The target is 8-oxo-dGTP diphosphatase from Alphaproteobacteria.

Target sequence: MTPSDNSATHFPVSIKGVIVHDGRVVLLRNERQEWELPGGKLELSESPTACLAREIAEELNISVEIDAVLDSWVYAIAPGINVLIVTYGCRVNGLGGMAISHEHKELATFALHDVAELNMPPGYKASIHAWAARLARETA

Starting nanobody, numbered sequentially along the chain: EVQLVESGGGLVQTGDSLRLSCAASGSDSRFAVMAWFRQAPGKQRELVARVHSDGRTYYADFAKVRFTISRDTAKQTVYLQMSSLRPEDTAVYYCAVFTDRPAYWGQGTQVTVSS

Every structure and outcome here comes from computational prediction and scoring of the interface, and none has been confirmed by experiment.

The first candidate makes three binder mutations: A32N in CDR1, with D54T and R56F in CDR2. The starting design cannot be placed reliably on the target, so the old residues have no assignable contacts. The combination is predicted to be deleterious. Adding an amide and removing two charges leaves the placement uncertain, and the starting design remains the current lead.

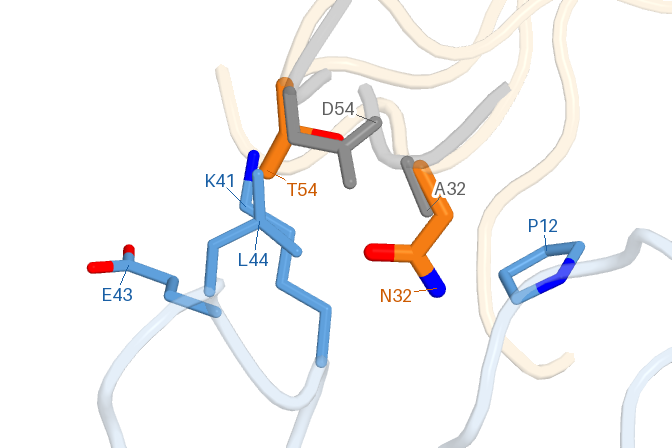
A32N and D54T near target P12, K41, E43 and L44, with the old binder overlaid on the new pose, old side chains in gray, new ones in orange and target residues in blue. Dashes in these pictures mark polar contacts in a single prediction; the discussion ignores those that don't recur across predictions.

Next, R56S shortens a basic CDR2 side chain while F98E turns an aromatic CDR3 residue into an acid. Predicted affinity is lower. The binder becomes more negative, but with no trustworthy pose there are no contacts to explain the result.

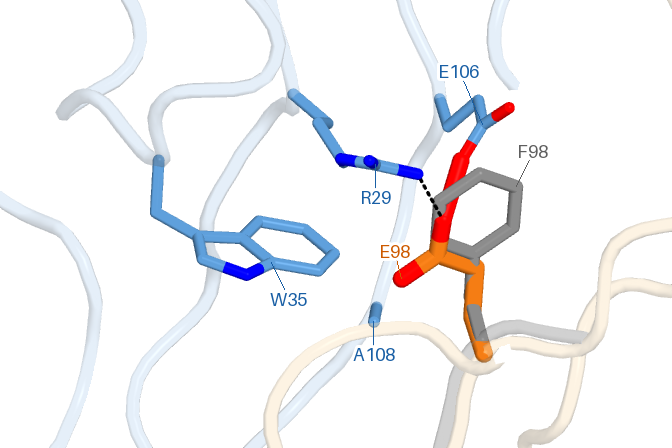
F98E beside target R29, W35, E106 and A108, with the old binder overlaid on the new pose.

F98L, on its own, keeps the position hydrophobic and removes the ring. This candidate is inferior by the score. Its pose is also unresolved, though the result suggests that hydrophobicity alone does not substitute for phenylalanine.

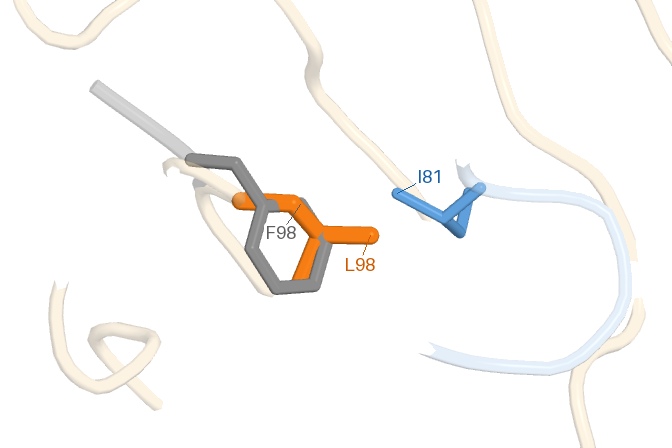
F98L near target I81, with the old binder superimposed on the new pose.

F98P puts proline at the same position, restricting the backbone and removing its amide hydrogen. The mutation is predicted to destabilize the complex. No dependable contacts emerge, but leucine and proline both fall short as single mutations, which hints that the large aromatic side chain is useful.

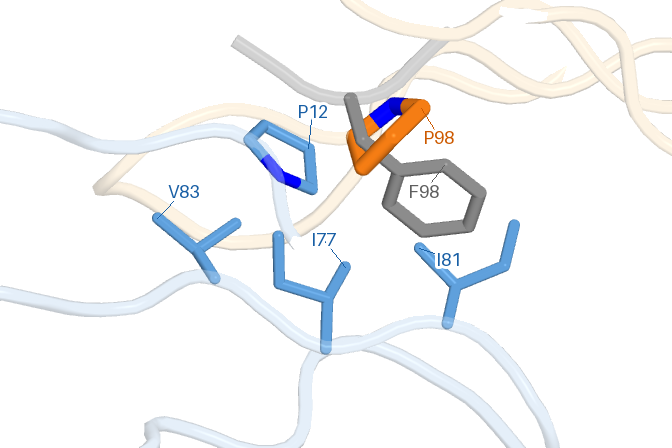
F98P among target P12, I77, I81 and V83, with the old binder overlaid on the new pose.

R50T and D54R remove an arginine from one CDR2 position and install one in place of an acid at another. The pair is predicted to be deleterious. The binder still has no settled position, so the cause is unclear.

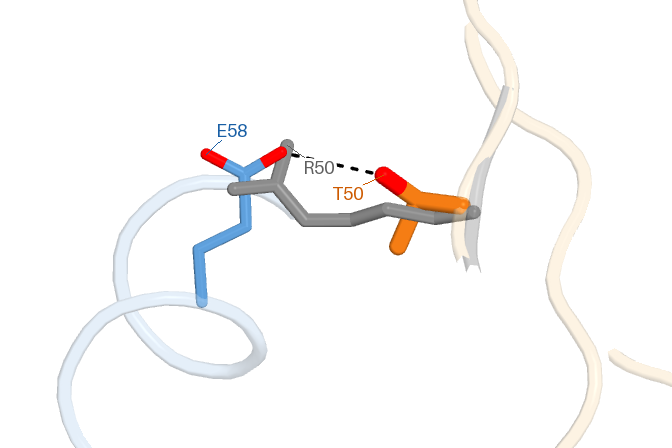
R50T near target E58, with the old binder superimposed on the new pose.

Another candidate combines H52R and R56F in CDR2 with D100N, which neutralizes an acid in CDR3. Its predicted affinity is lower than that of the current lead. The pose is too uncertain to implicate any one mutation.

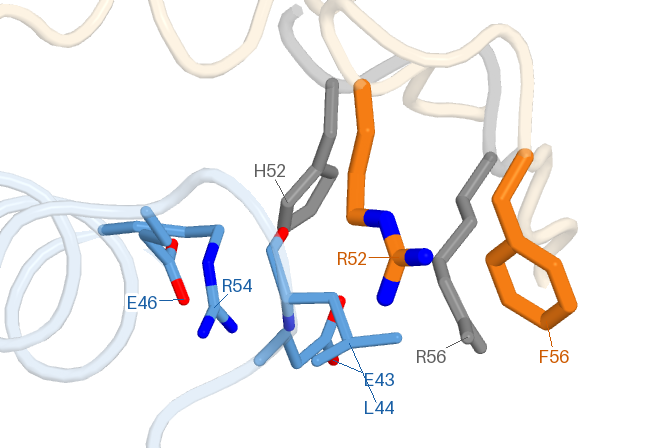
H52R and R56F with target E43, L44, E46 and R54.

R50D reverses a CDR2 charge, and Y58P replaces a tyrosine in the same region with proline. Together they are inferior by the score. Proline could disturb the local backbone, but no reliable interface is available to support an explanation.

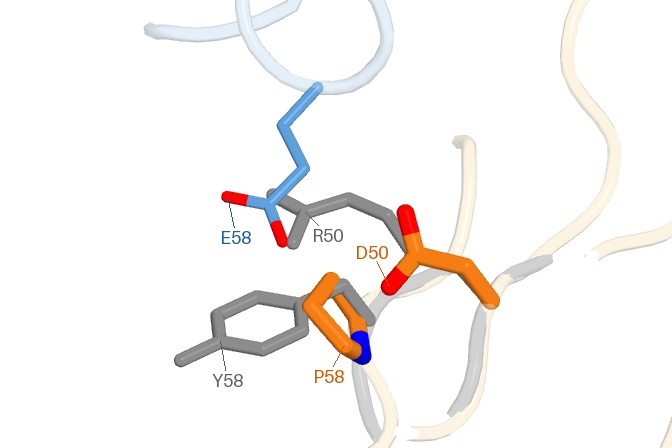
R50D and Y58P near target E58, with the old binder overlaid on the new pose.

Still working from the starting design, F31L trims a hydrophobic CDR1 residue and R101K exchanges one basic CDR3 residue for another. The pair is predicted to be beneficial and becomes the current lead. There is now a credible pose, in which binder L31 rests against the target loop at S45, E46 and S47, while binder K101 makes no consistent contact. Leucine may fit this loop better than a bulky ring, although neither mutation is tested alone.

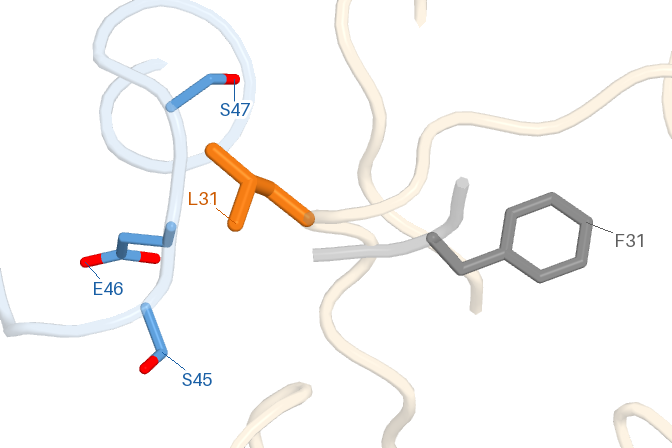
F31L against target S45, E46 and S47, with the old binder overlaid on the new pose.

P102A changes a CDR3 proline that lies against E65, in a strand of the target. Predicted affinity is higher, and the mutation is carried forward. The alanine only grazes target A53 and V64, and binder H52 loses a hydrogen bond to the backbone of target L44. These contacts do not explain the gain; perhaps removing proline lets CDR3 adopt a more suitable shape.

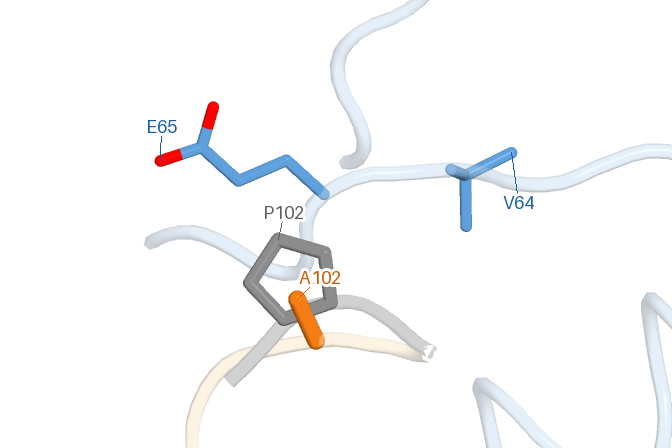
P102A beside target V64 and E65.

H52Q, S53R and D100F alter three contacting residues at once. In the current lead, binder H52 sits against target E43 and E46, and binder S53 hydrogen-bonds to the backbone of target S45. Binder D100 hydrogen-bonds to target S47 and, through its own backbone, to target T49. The candidate is predicted to be strongly deleterious, and the defined pose disappears. Arginine and phenylalanine may be too large for these close polar contacts, and the histidine ring may also be missed.

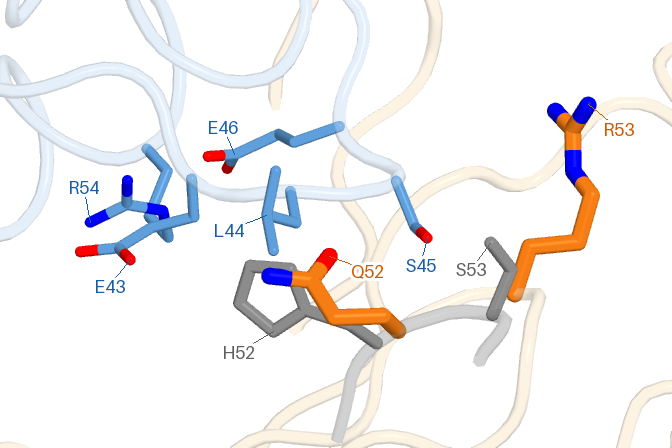
H52Q and S53R with target E43, L44, S45, E46 and R54.

R50E is paired with S53Y, which again replaces the serine bonded to target S45. Binder R50 faces a target helix, forming a salt bridge with its E58 and lying against its R54 despite their shared positive charge. Predicted affinity is much lower, and the binder can no longer be placed with confidence. A glutamate would plausibly be repelled by target E58, while tyrosine may crowd the target loop. Either could account for the loss.

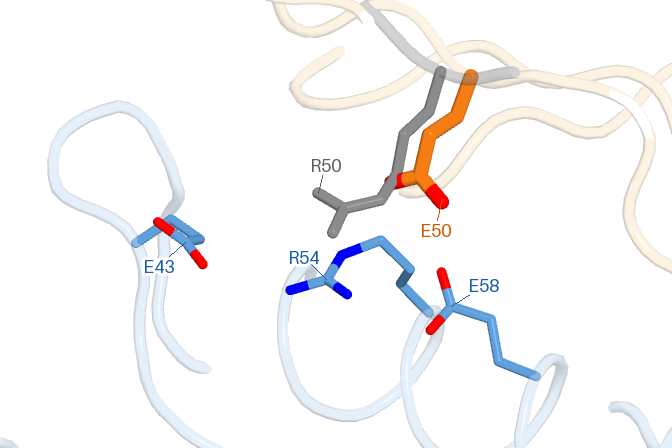
R50E near target E43, R54 and E58.

S53A alone removes just the hydroxyl from the serine that bonds to the backbone of target S45. It is predicted to be neutral, so the current lead is unchanged. Alanine keeps only a light touch on target S45. The hydrogen bond therefore seems dispensable, and any harm from arginine or tyrosine here more likely comes from their bulk.

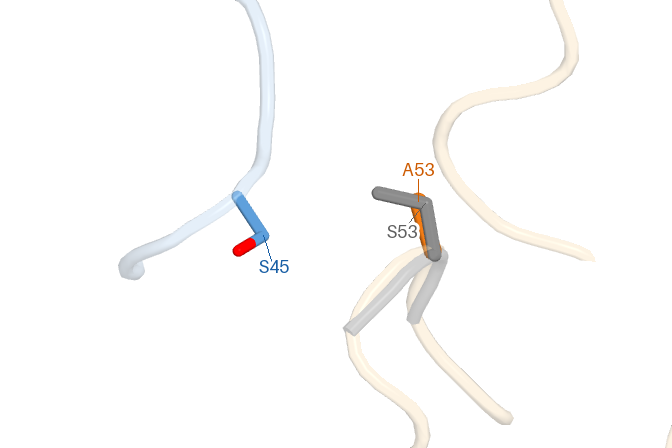
S53A beside target S45.

D54N and T57A both fall in CDR2, where binder D54 touches and hydrogen-bonds to target S45 and binder T57 has no persistent partner. The pair is predicted to stabilize the complex and joins the current lead. Asparagine preserves both interactions with target S45. Binder H52 regains its bond to the backbone of target L44, and the binder's framework residues F37 and L47 meet target A57 and E58, respectively. Meanwhile, binder S53 loses its hydrogen bond and binder R56 leaves target L44. Shedding a negative charge beside a loop that carries target E43 and E46 is a plausible benefit, but T57A may contribute indirectly.

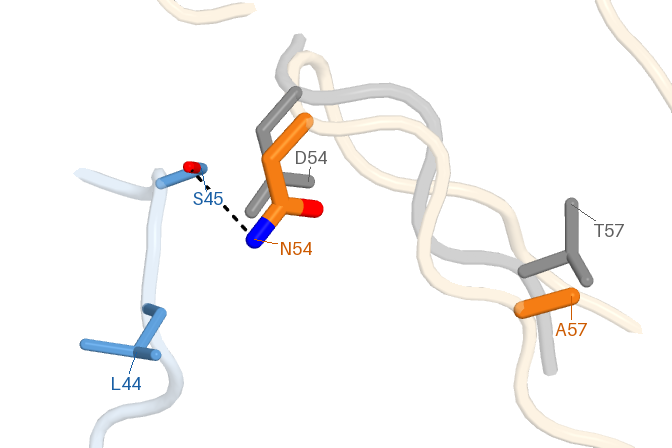
D54N and T57A with target L44 and S45.

Y58I and D100N come next. Binder Y58 lies against target E43 and hydrogen-bonds to it, while the backbone of binder D100 bonds to target T49. The candidate is inferior by the score. Isoleucine scarcely reaches target E43, whereas asparagine keeps the backbone bond and adds a hydrogen bond to target S47. Elsewhere, binder R50 gains a salt bridge to target E43, binder S53 recovers its bond and binder F98 meets target A50, but the two newly gained framework contacts vanish. Losing the tyrosine's ring and hydroxyl is a likely cost, and the added contacts apparently do not compensate.

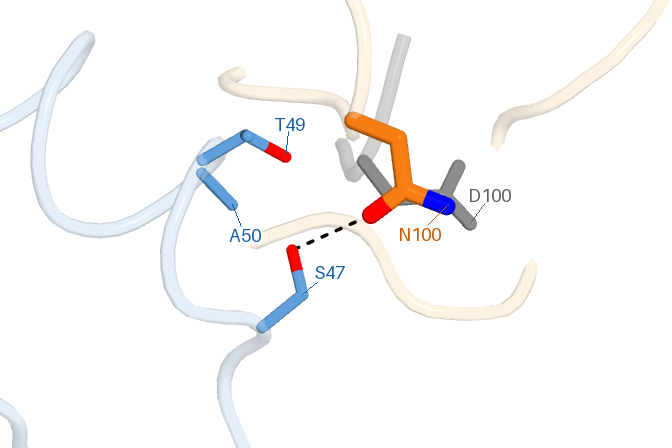
D100N beside target S47, T49 and A50.

L31T and R50Y replace a leucine that now only brushes target S45 and E46, and the arginine that lies on target R54 and pairs with target E58. They are predicted to destabilize the complex severely, and no reliable pose remains. Tyrosine, like glutamate, cannot form the salt bridge to target E58, which offers a common explanation. In both candidates, however, a second mutation could share the blame.

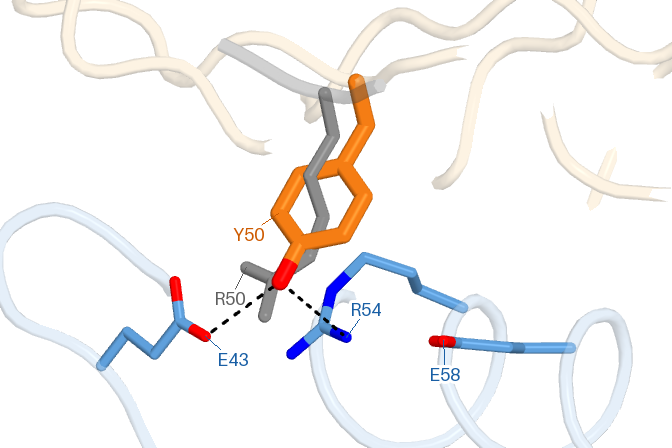
R50Y near target E43, R54 and E58.

D28I, S53A and T99N place one mutation in each CDR. Binder D28 has no lasting contact, binder S53 lightly touches target S45, and binder T99 skims target T49 and A50. Predicted affinity is higher, and all three enter the current lead. Neither I28 nor N99 of the binder engages the target consistently, and the new alanine just reaches target S45. Binder L31 settles more fully against target S45, E46 and S47, while binder F37 loses target A57. Since S53A is neutral in an earlier background, the gain may come from the other two, perhaps through loop shape or reduced negative charge.

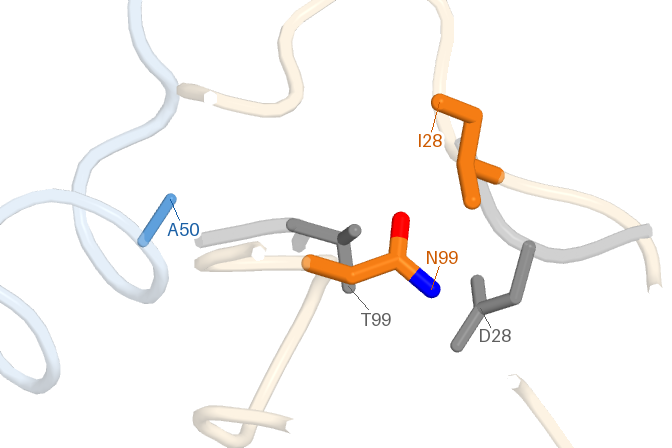
T99N and D28I, shown with target A50.

L31W enlarges the leucine resting on target S45, E46 and S47, while Y58G removes the side chain bonded to target E43. The pair is predicted to be deleterious and is not kept. Tryptophan covers the same residues as leucine, but glycine makes no stable contact. Binder V33 and F37 gain contacts with target R54 and A57, respectively, and binder R56 forms a salt bridge with target E43. As with Y58I, the missing tyrosine is the likelier cause, although a cost from tryptophan cannot be excluded.

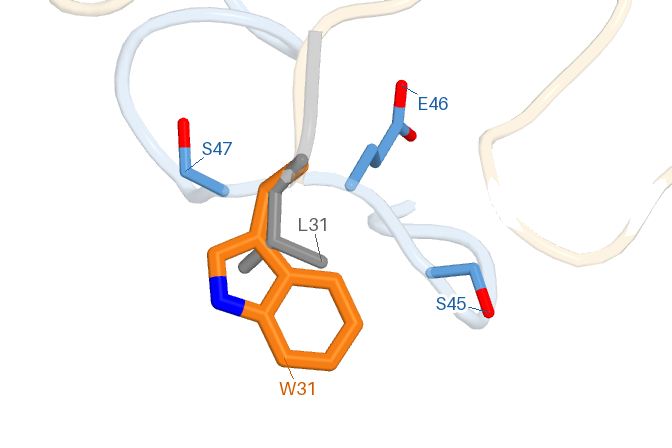
L31W against target S45, E46 and S47.

The best design overall carries D28I, F31L, S53A, D54N, T57A, T99N, R101K and P102A. It is far superior to the starting design by the score, and its interface is predicted with confidence.

Final sequence: EVQLVESGGGLVQTGDSLRLSCAASGSISRLAVMAWFRQAPGKQRELVARVHANGRAYYADFAKVRFTISRDTAKQTVYLQMSSLRPEDTAVYYCAVFNDKAAYWGQGTQVTVSS

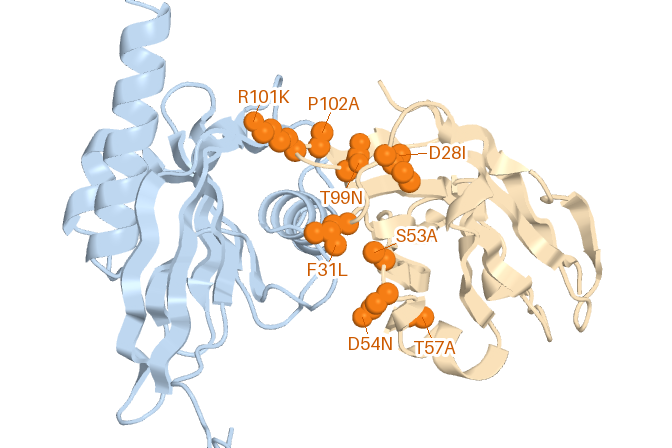
The whole final complex, with the target in pale blue, the binder in pale orange and side chains that differ from the start as orange spheres.

The predictions favor a binder that grips both the target's acidic loop, from E43 to S47, and the helix that follows it. On the loop, they favor leucine at binder position 31 for packing, histidine at 52 for packing and a bond to the backbone of target L44, and a neutral hydrogen-bonding residue such as asparagine at 54. Binder position 58 appears to need tyrosine to engage target E43, while 53 accepts either serine or alanine.

On the helix, the favored design keeps binder R50 paired with target E58, and the aromatic binder F98 across target A50, A53, R54 and A57. CDR3 also binds through its backbone, with binder D100 bonding to target T49 and A50 and binder K101 to target I66; alongside them, alanine is preferred to proline at 102. The framework extends the modelled interface, with binder F37 on target E58, binder Q44 on target A99, binder R45 bonded to target N61, and binder W105 contacting target A57 and S63.

The predictions argue against replacing binder F98, R50 or Y58, and against bulky residues at binder positions 53 and 100. Only the F98 warning rests on single mutations, made while the pose is still uncertain; the others are inferred from mutations made in combination.